Designing a nanobody against an anti-sigma factor antagonist

An arginine on a helix stands out in this site on an anti-sigma factor antagonist from Acidobacteriota. Its side chain offers a long stem for packing and a charged tip for salt bridges and hydrogen bonds.

Target sequence: MPVSLRKQGSVAILELNGKLSLGNSLEEFRAKWSDAVATGARDLVINLTRVPMVDSSGIGSLIRCHSAVTAAGGKVRLVGVGEMVRQSLKVTRLERVFEFYGDEASALASLGASA

Starting nanobody sequence: QVQLVESGGGLVQAGGSLRLSCAVSGRTSDIDLLGWFRQAPGKEREFVATILAILDLPLYADSVKGRFTISRDTAKNMVFLQMNSLKIEDTALYYCAVDTKDSTGNVYRPENYNYWGQGTQVTVSS

Folding the sequences together gives this model.
Amino acid sequence: MPVSLRKQGSVAILELNGKLSLGNSLEEFRAKWSDAVATGARDLVINLTRVPMVDSSGIGSLIRCHSAVTAAGGKVRLVGVGEMVRQSLKVTRLERVFEFYGDEASALASLGASA
Amino acid sequence: QVQLVESGGGLVQAGGSLRLSCAVSGRTSDIDLLGWFRQAPGKEREFVATILAILDLPLYADSVKGRFTISRDTAKNMVFLQMNSLKIEDTALYYCAVDTKDSTGNVYRPENYNYWGQGTQVTVSS
């Protein structure tokens, strides 16, 4: 699963392409958000527009990411969550924990970041 | 119906500790969030901490991370807030709050919780 990392000031934008599920996708995701935090990002925008599904391991990975970023004082925003992924978050009630945005611009605005 | 009764508030010096308790009764099987909010004079009700019940996942406001710990005793239907390293800014009326699984609003806003206690006062002095 390709994961691209972009930066806008202190915000890192991770764009995932493919399933977030048991296998190499979890390590690629963890590696990228770990790298973003290690190189100075405080807040994280996770773009899920191209993520068609997330399994229980992928849910665990999102929780670990949220916990790590918020423990460091940052915020997490989810972008472009499709219906199947939204349903996966709904059944675990994580819909109530994450903040959802339709695009990266609105997520960045919620963090006080300039495009 | 859910009923909530807070206890454990009081007067404490800055740097001190308090433990708040919330006894939860009634229909507890549908509870999704068990948390704490606070309200200082002249301010709006503020998120402090909550537990997402299905995952036993604690979540904290930035202002209390590292100092406060939320926990629960499911067998006794109790929710606790351990408050350490208290600051004058922590002075407030502290409310226990719960919300049910048929709600979908986010965990951080008070309007998304449907049952509230009457509050317990915490006063931090210098």

Residues are numbered sequentially along each chain, not by an antibody scheme. Every complex here is modeled, and every binding outcome is a prediction drawn from those models, not a measurement.

That arginine is target R96. At the start, the binder's CDR1 and CDR3 loops meet it and target R93. CDR2 touches target I63, R93, L94 and V97, while the framework reaches target T70 and K75. Each variant makes substitutions in the working design, the best binder so far, and is compared with it.

Variant 1. What does D32->S do in CDR1? Result: predicted binding is greatly reduced, and D32 stays. The aspartate lies against target R93 and forms salt bridges with both R93 and R96. With serine, the binder has no reliable modeled position, plausibly because a neutral side chain cannot balance the arginines' charge.

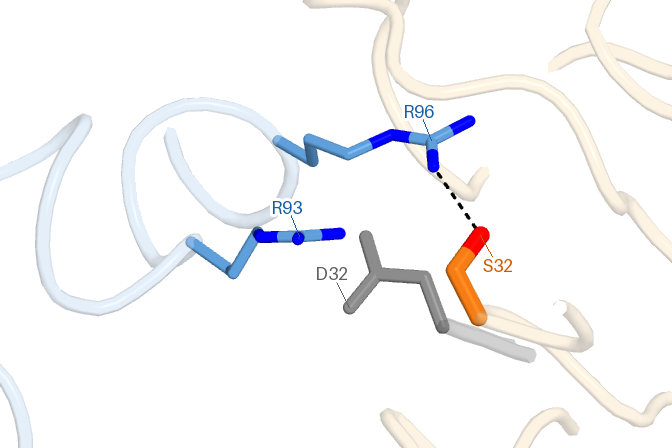
D32->S beside target R93 and R96, with the old side chain gray, the new one orange and target residues blue. Throughout, dashed lines are the polar contacts of just the one model drawn; only those that persist from model to model count as bonds in the text.

Variant 2. How does L52->Q + N112->D, spanning CDR2 and CDR3, fare? Result: this is a far poorer predicted binder, and both substitutions are dropped. Binder L52 rests against target R93, and the backbone of binder N112 hydrogen-bonds to target R96. The variant cannot be placed with confidence, so its contacts are unknown, and neither substitution can be blamed alone.

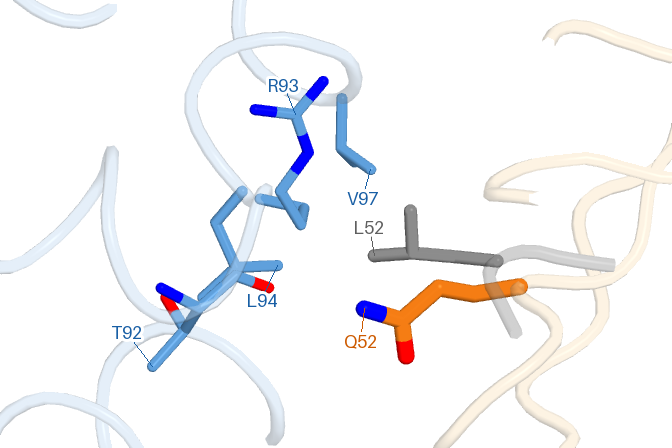
L52->Q laid onto the earlier design's pose, with target T92, R93, L94 and V97.

Variant 3. What follows from N106->K in CDR3? Result: predicted binding is improved, and K106 joins the working design. The asparagine only grazes target R96. Lysine packs against it and hydrogen-bonds to the backbone of target E95 and F98, while binder Y108 gains a hydrogen bond to target E99. The longer side chain probably reaches carbonyl oxygens that asparagine cannot.

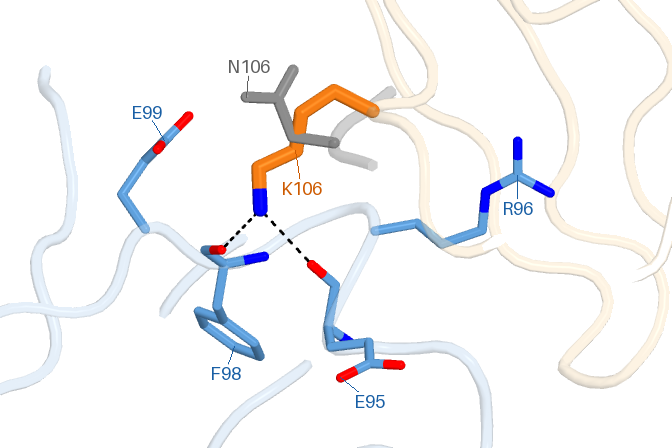
N106->K with target E95, R96, F98 and E99.

Variant 4. How does L52->V in CDR2 compare? Result: it is a much poorer predicted binder, so L52 remains. Leucine contacts target R93, whereas the valine variant yields no dependable complex. Valine is also hydrophobic but is shorter and branches earlier, suggesting that reach and shape matter here.

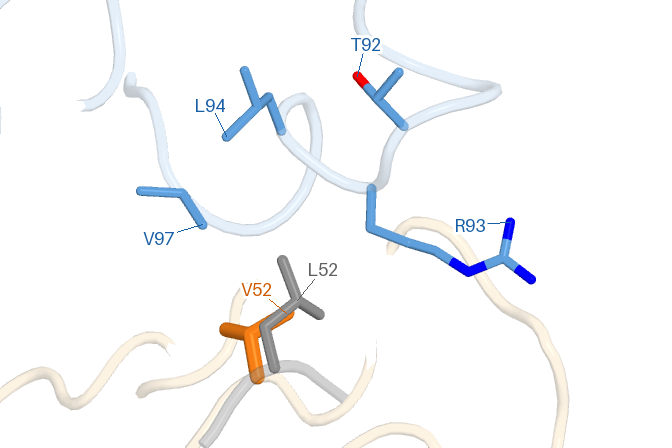
L52->V with target T92, R93, L94 and V97.

Variant 5. What happens with S103->Q in CDR3? Result: the variant is a better predicted binder, and Q103 is carried forward. Serine hydrogen-bonds to target R96 and, through its backbone, to target R93. Glutamine instead lies against R96, and its larger surface may make up for those bonds.

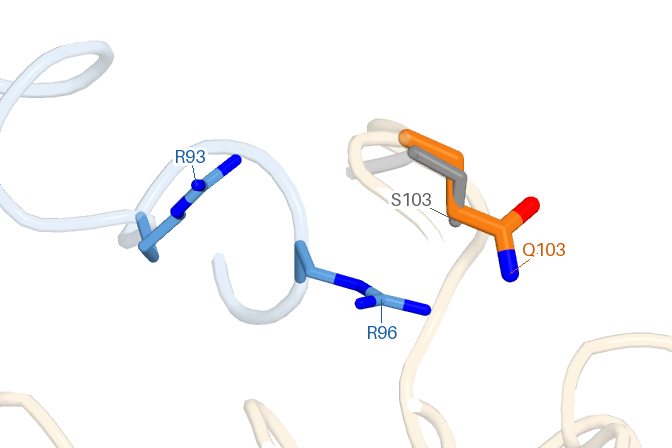
S103->Q with target R93 and R96.

Variant 6. What about T104->F, next along CDR3? Result: predicted binding is reduced, and T104 is kept. Threonine brushes target E95 and R96, and phenylalanine merely skims R96. Binder Q103 also loses its packing against that arginine, so the ring may disturb the loop while adding little.

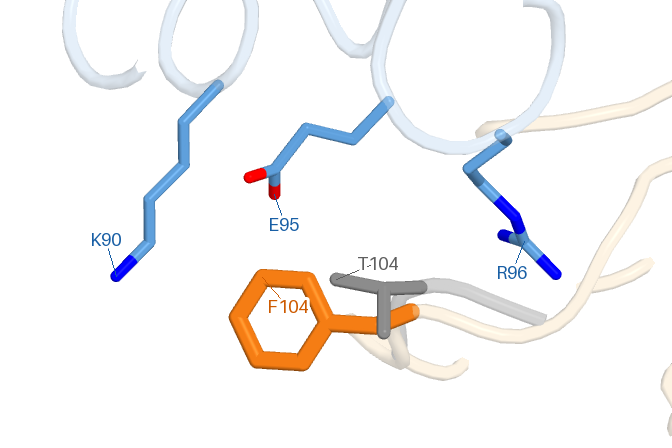
T104->F with target K90, E95 and R96.

Variant 7. What comes of L57->Y + D99->S, in CDR2 and CDR3? Result: predicted binding is improved, and the working design takes both. Leucine contacts target I63, while tyrosine covers I63, H66 and S67 and hydrogen-bonds to H66 and the S67 backbone. Binder S99 has a hydrogen bond to target R96 in place of a salt bridge. Elsewhere, binder I54 gains packing on target T92, and binder L55 moves its contact from T92 to I63. Binder D102 loses a salt bridge to target R93, binder Q103 stops packing against R96, and binder K65 nears the like-charged target K75. Tyrosine's broader contact may outweigh these costs, though the pair does not isolate it.

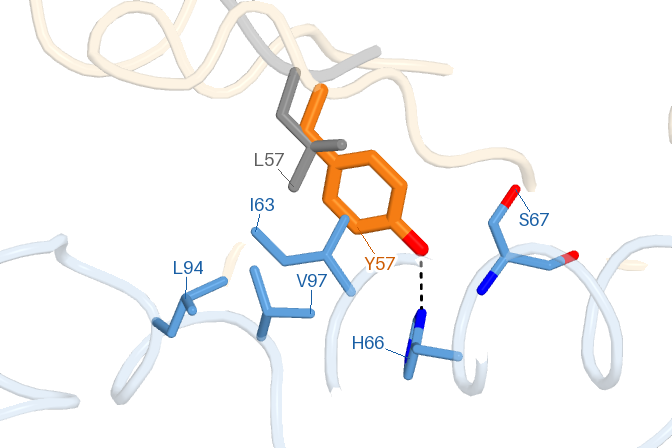
L57->Y with target I63, H66, S67, L94 and V97.

Variant 8. Where does D32->Q in CDR1 lead? Result: predicted binding is sharply reduced, and the aspartate stays. No trustworthy complex emerges to compare with its salt bridges to target R93 and R96. Since both a short and a long neutral replacement fare badly, negative charge is probably what counts.

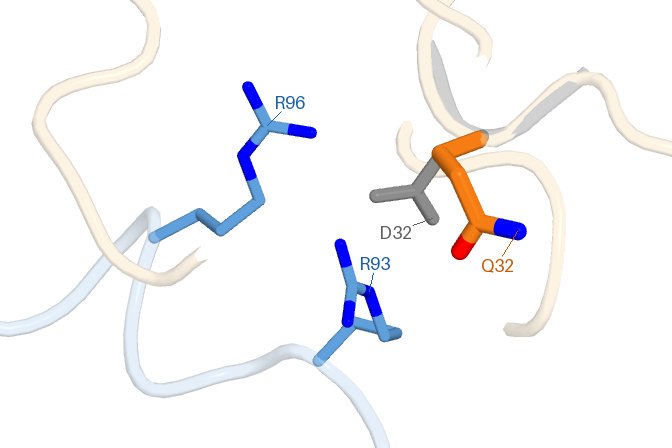
D32->Q laid onto the earlier design's pose, with target R93 and R96.

Variant 9. What is the effect of L33->Q in CDR1? Result: the variant is a far poorer predicted binder and is set aside. Leucine presses against target R96, but with glutamine the binder's placement is uncertain. A polar amide may be ill suited to this packing role.

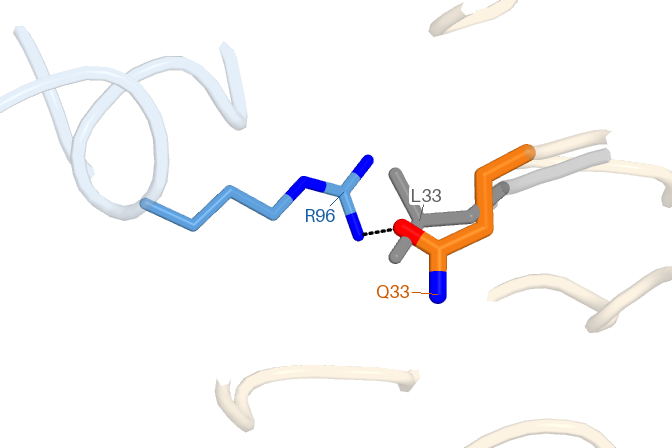
L33->Q with target R96.

Variant 10. How does P58->K in CDR2 turn out? Result: this is a better predicted binder, so K58 is adopted. Neither proline nor lysine keeps a consistent contact with the target, and the contacts do not explain the gain.

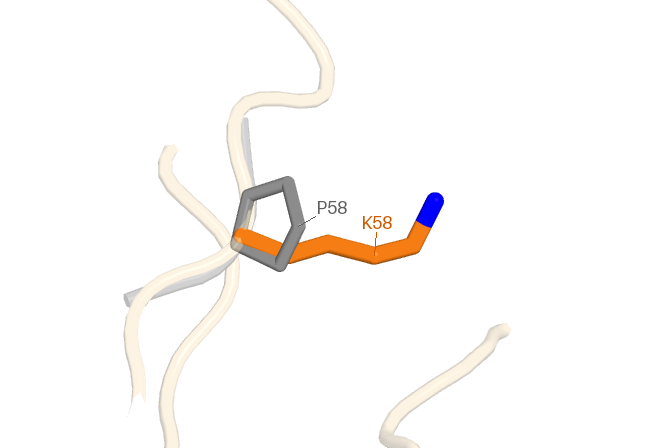
P58->K, with no target residue close enough to draw.

Variant 11. What does L59->G do in CDR2? Result: predicted binding is greatly reduced, and L59 is retained. Leucine sits against target V97, while glycine makes no lasting contact. Binder Y57 picks up V97 but loses its hydrogen bond to target H66, and binder I54 loses its packing on target T92 and R93. Removing one side chain appears to unsettle much of the loop.

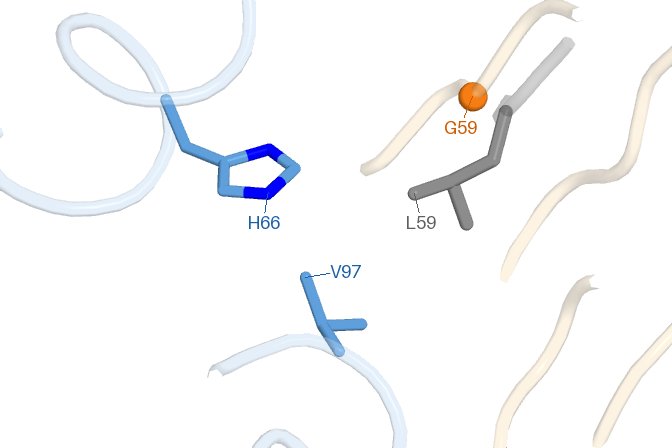
L59->G with target H66 and V97.

Variant 12. How does L33->Y in CDR1 fare? Result: it makes a much poorer predicted binder, and L33 stays. Leucine packs against target R96, whereas the tyrosine variant has no convincing bound arrangement. Taken with the glutamine variant, this suggests a need for a nonpolar side chain of moderate size.

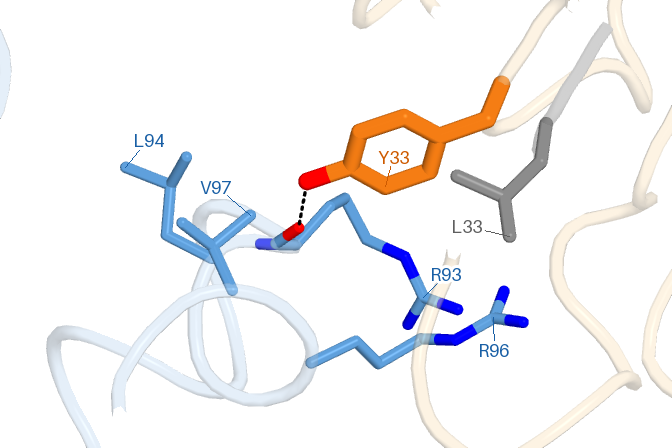
L33->Y with target R93, L94, R96 and V97.

Variant 13. What follows from T100->Q in CDR3? Result: predicted binding is essentially unchanged, and the working design keeps T100. Both side chains make only glancing contact with target R96. The backbone of binder T104 loses a hydrogen bond to that arginine, apparently at little cost.

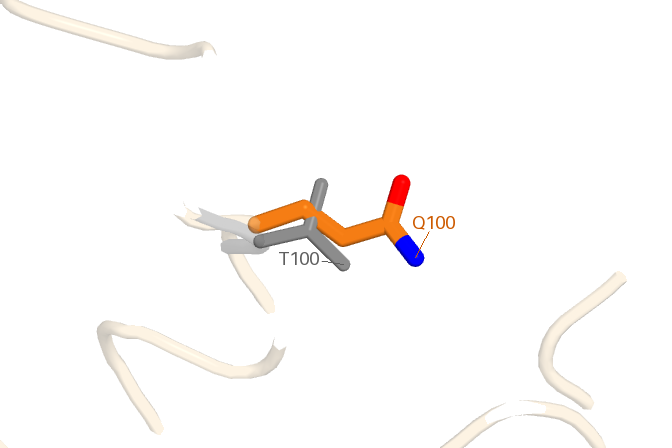
T100->Q, with no target residue near enough to show.

Variant 14. What happens with G105->K in CDR3? Result: predicted binding is strongly reduced, so G105 remains. The glycine backbone hydrogen-bonds to target R96, and the lysine variant cannot be positioned reliably. A side chain here may crowd the interface, restrict the loop's shape or bring positive charge too near the arginine.

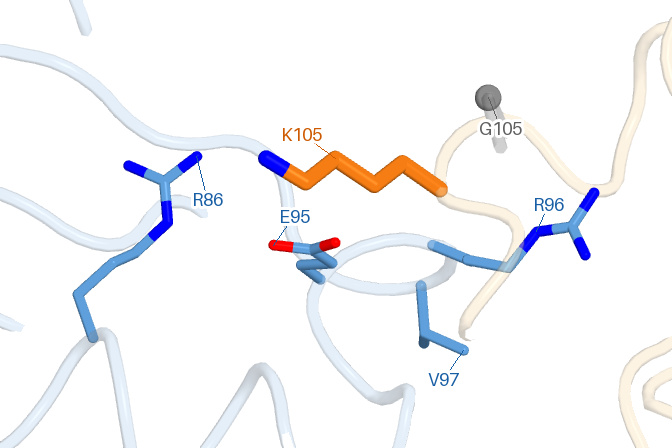
G105->K laid onto the earlier design's pose, with target R86, E95, R96 and V97.

Variant 15. What comes of S99->D + Q103->S, which restores two starting CDR3 residues? Result: the variant is a poorer predicted binder, and S99 and Q103 stay. Aspartate regains the salt bridge to target R96 in place of serine's hydrogen bond. However, binder Q103 by now has a backbone hydrogen bond to target R93, whereas S103 only brushes R93 and R96. Binder K101 also loses its backbone bond to R93, and binder L52 and L55 lose packing on target L94 and I63, respectively. The salt bridge seems not to offset these losses, though the two substitutions are not separated.

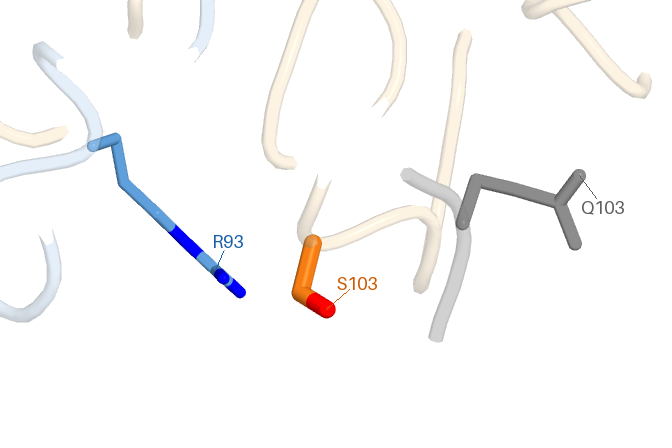
Q103->S with target R93, the old binder laid onto the new pose.

Variant 16. How does Y57->I + N112->D, in CDR2 and CDR3, compare? Result: predicted binding is greatly reduced, and neither is kept. Isoleucine still touches target I63 but lacks tyrosine's packing and hydrogen bonds at H66 and S67, and binder L52 loses contact with target L94. Binder D112 preserves the backbone bond to target R96. The contacts point toward the loss of tyrosine, but both variants containing D112 fare badly, so it may contribute.

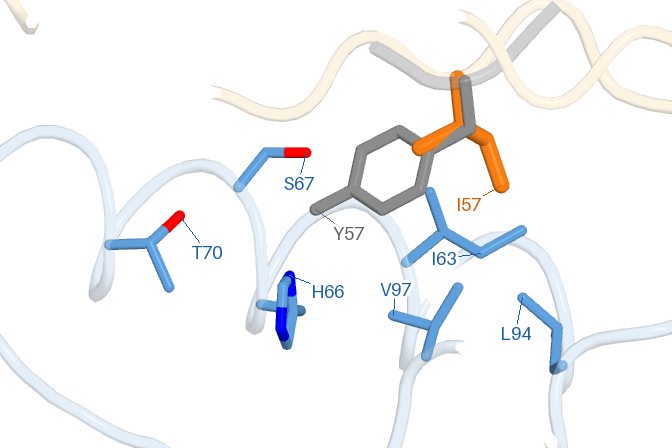
Y57->I with target I63, H66, S67, T70, L94 and V97.

Variant 17. What does K101->W do in CDR3? Result: predicted binding is about the same, and K101 stays. Either residue hydrogen-bonds to target R93 through its backbone, which may explain the tolerance. Tryptophan adds packing against R93 without evident benefit.

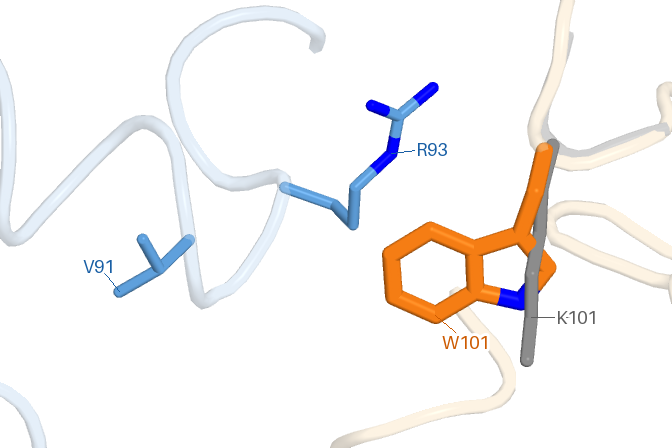
K101->W with target V91 and R93.

The best design overall is variant 10, which carries L57->Y + P58->K + D99->S + S103->Q + N106->K. It is a far better predicted binder than the starting nanobody, and its interface is modeled with confidence.

Final sequence: QVQLVESGGGLVQAGGSLRLSCAVSGRTSDIDLLGWFRQAPGKEREFVATILAILDYKLYADSVKGRFTISRDTAKNMVFLQMNSLKIEDTALYYCAVSTKDQTGKVYRPENYNYWGQGTQVTVSS

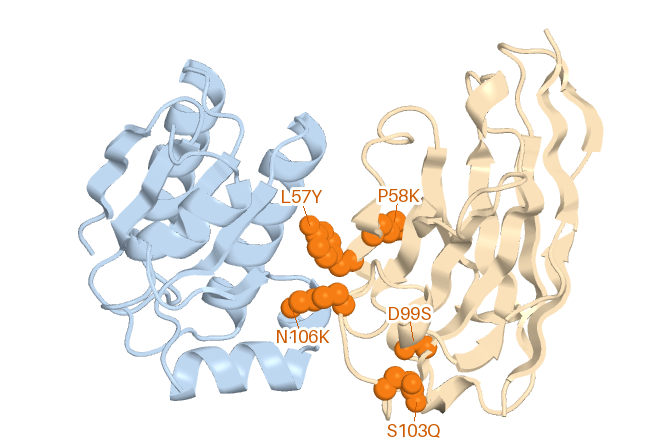
The whole final complex, with the target pale blue, the binder pale orange and side chains that differ from the start as orange spheres.

The predictions favor a binder that surrounds target R93 and R96, with aspartate at binder position 32 pairing with both and leucines at 33 and 52 packing against them. CDR3 adds backbone hydrogen bonds and does best with glycine at 105 and a lysine at 106 that reaches the backbone of target E95 and F98. Glutamine is preferred to serine at 103, while serine at 99 is never tested alone.

Beside the arginines, the models favor leucine at binder position 59 against target V97 and, on the evidence of paired substitutions, tyrosine at 57 across target I63, H66 and S67. Binder K58 helps for reasons the contacts do not show, and positions 100 and 101 tolerate the substitutions tried. The predictions argue against neutralizing binder D32, shortening L52 or L59, making L33 polar or bulkier, and placing phenylalanine at 104 or lysine at 105.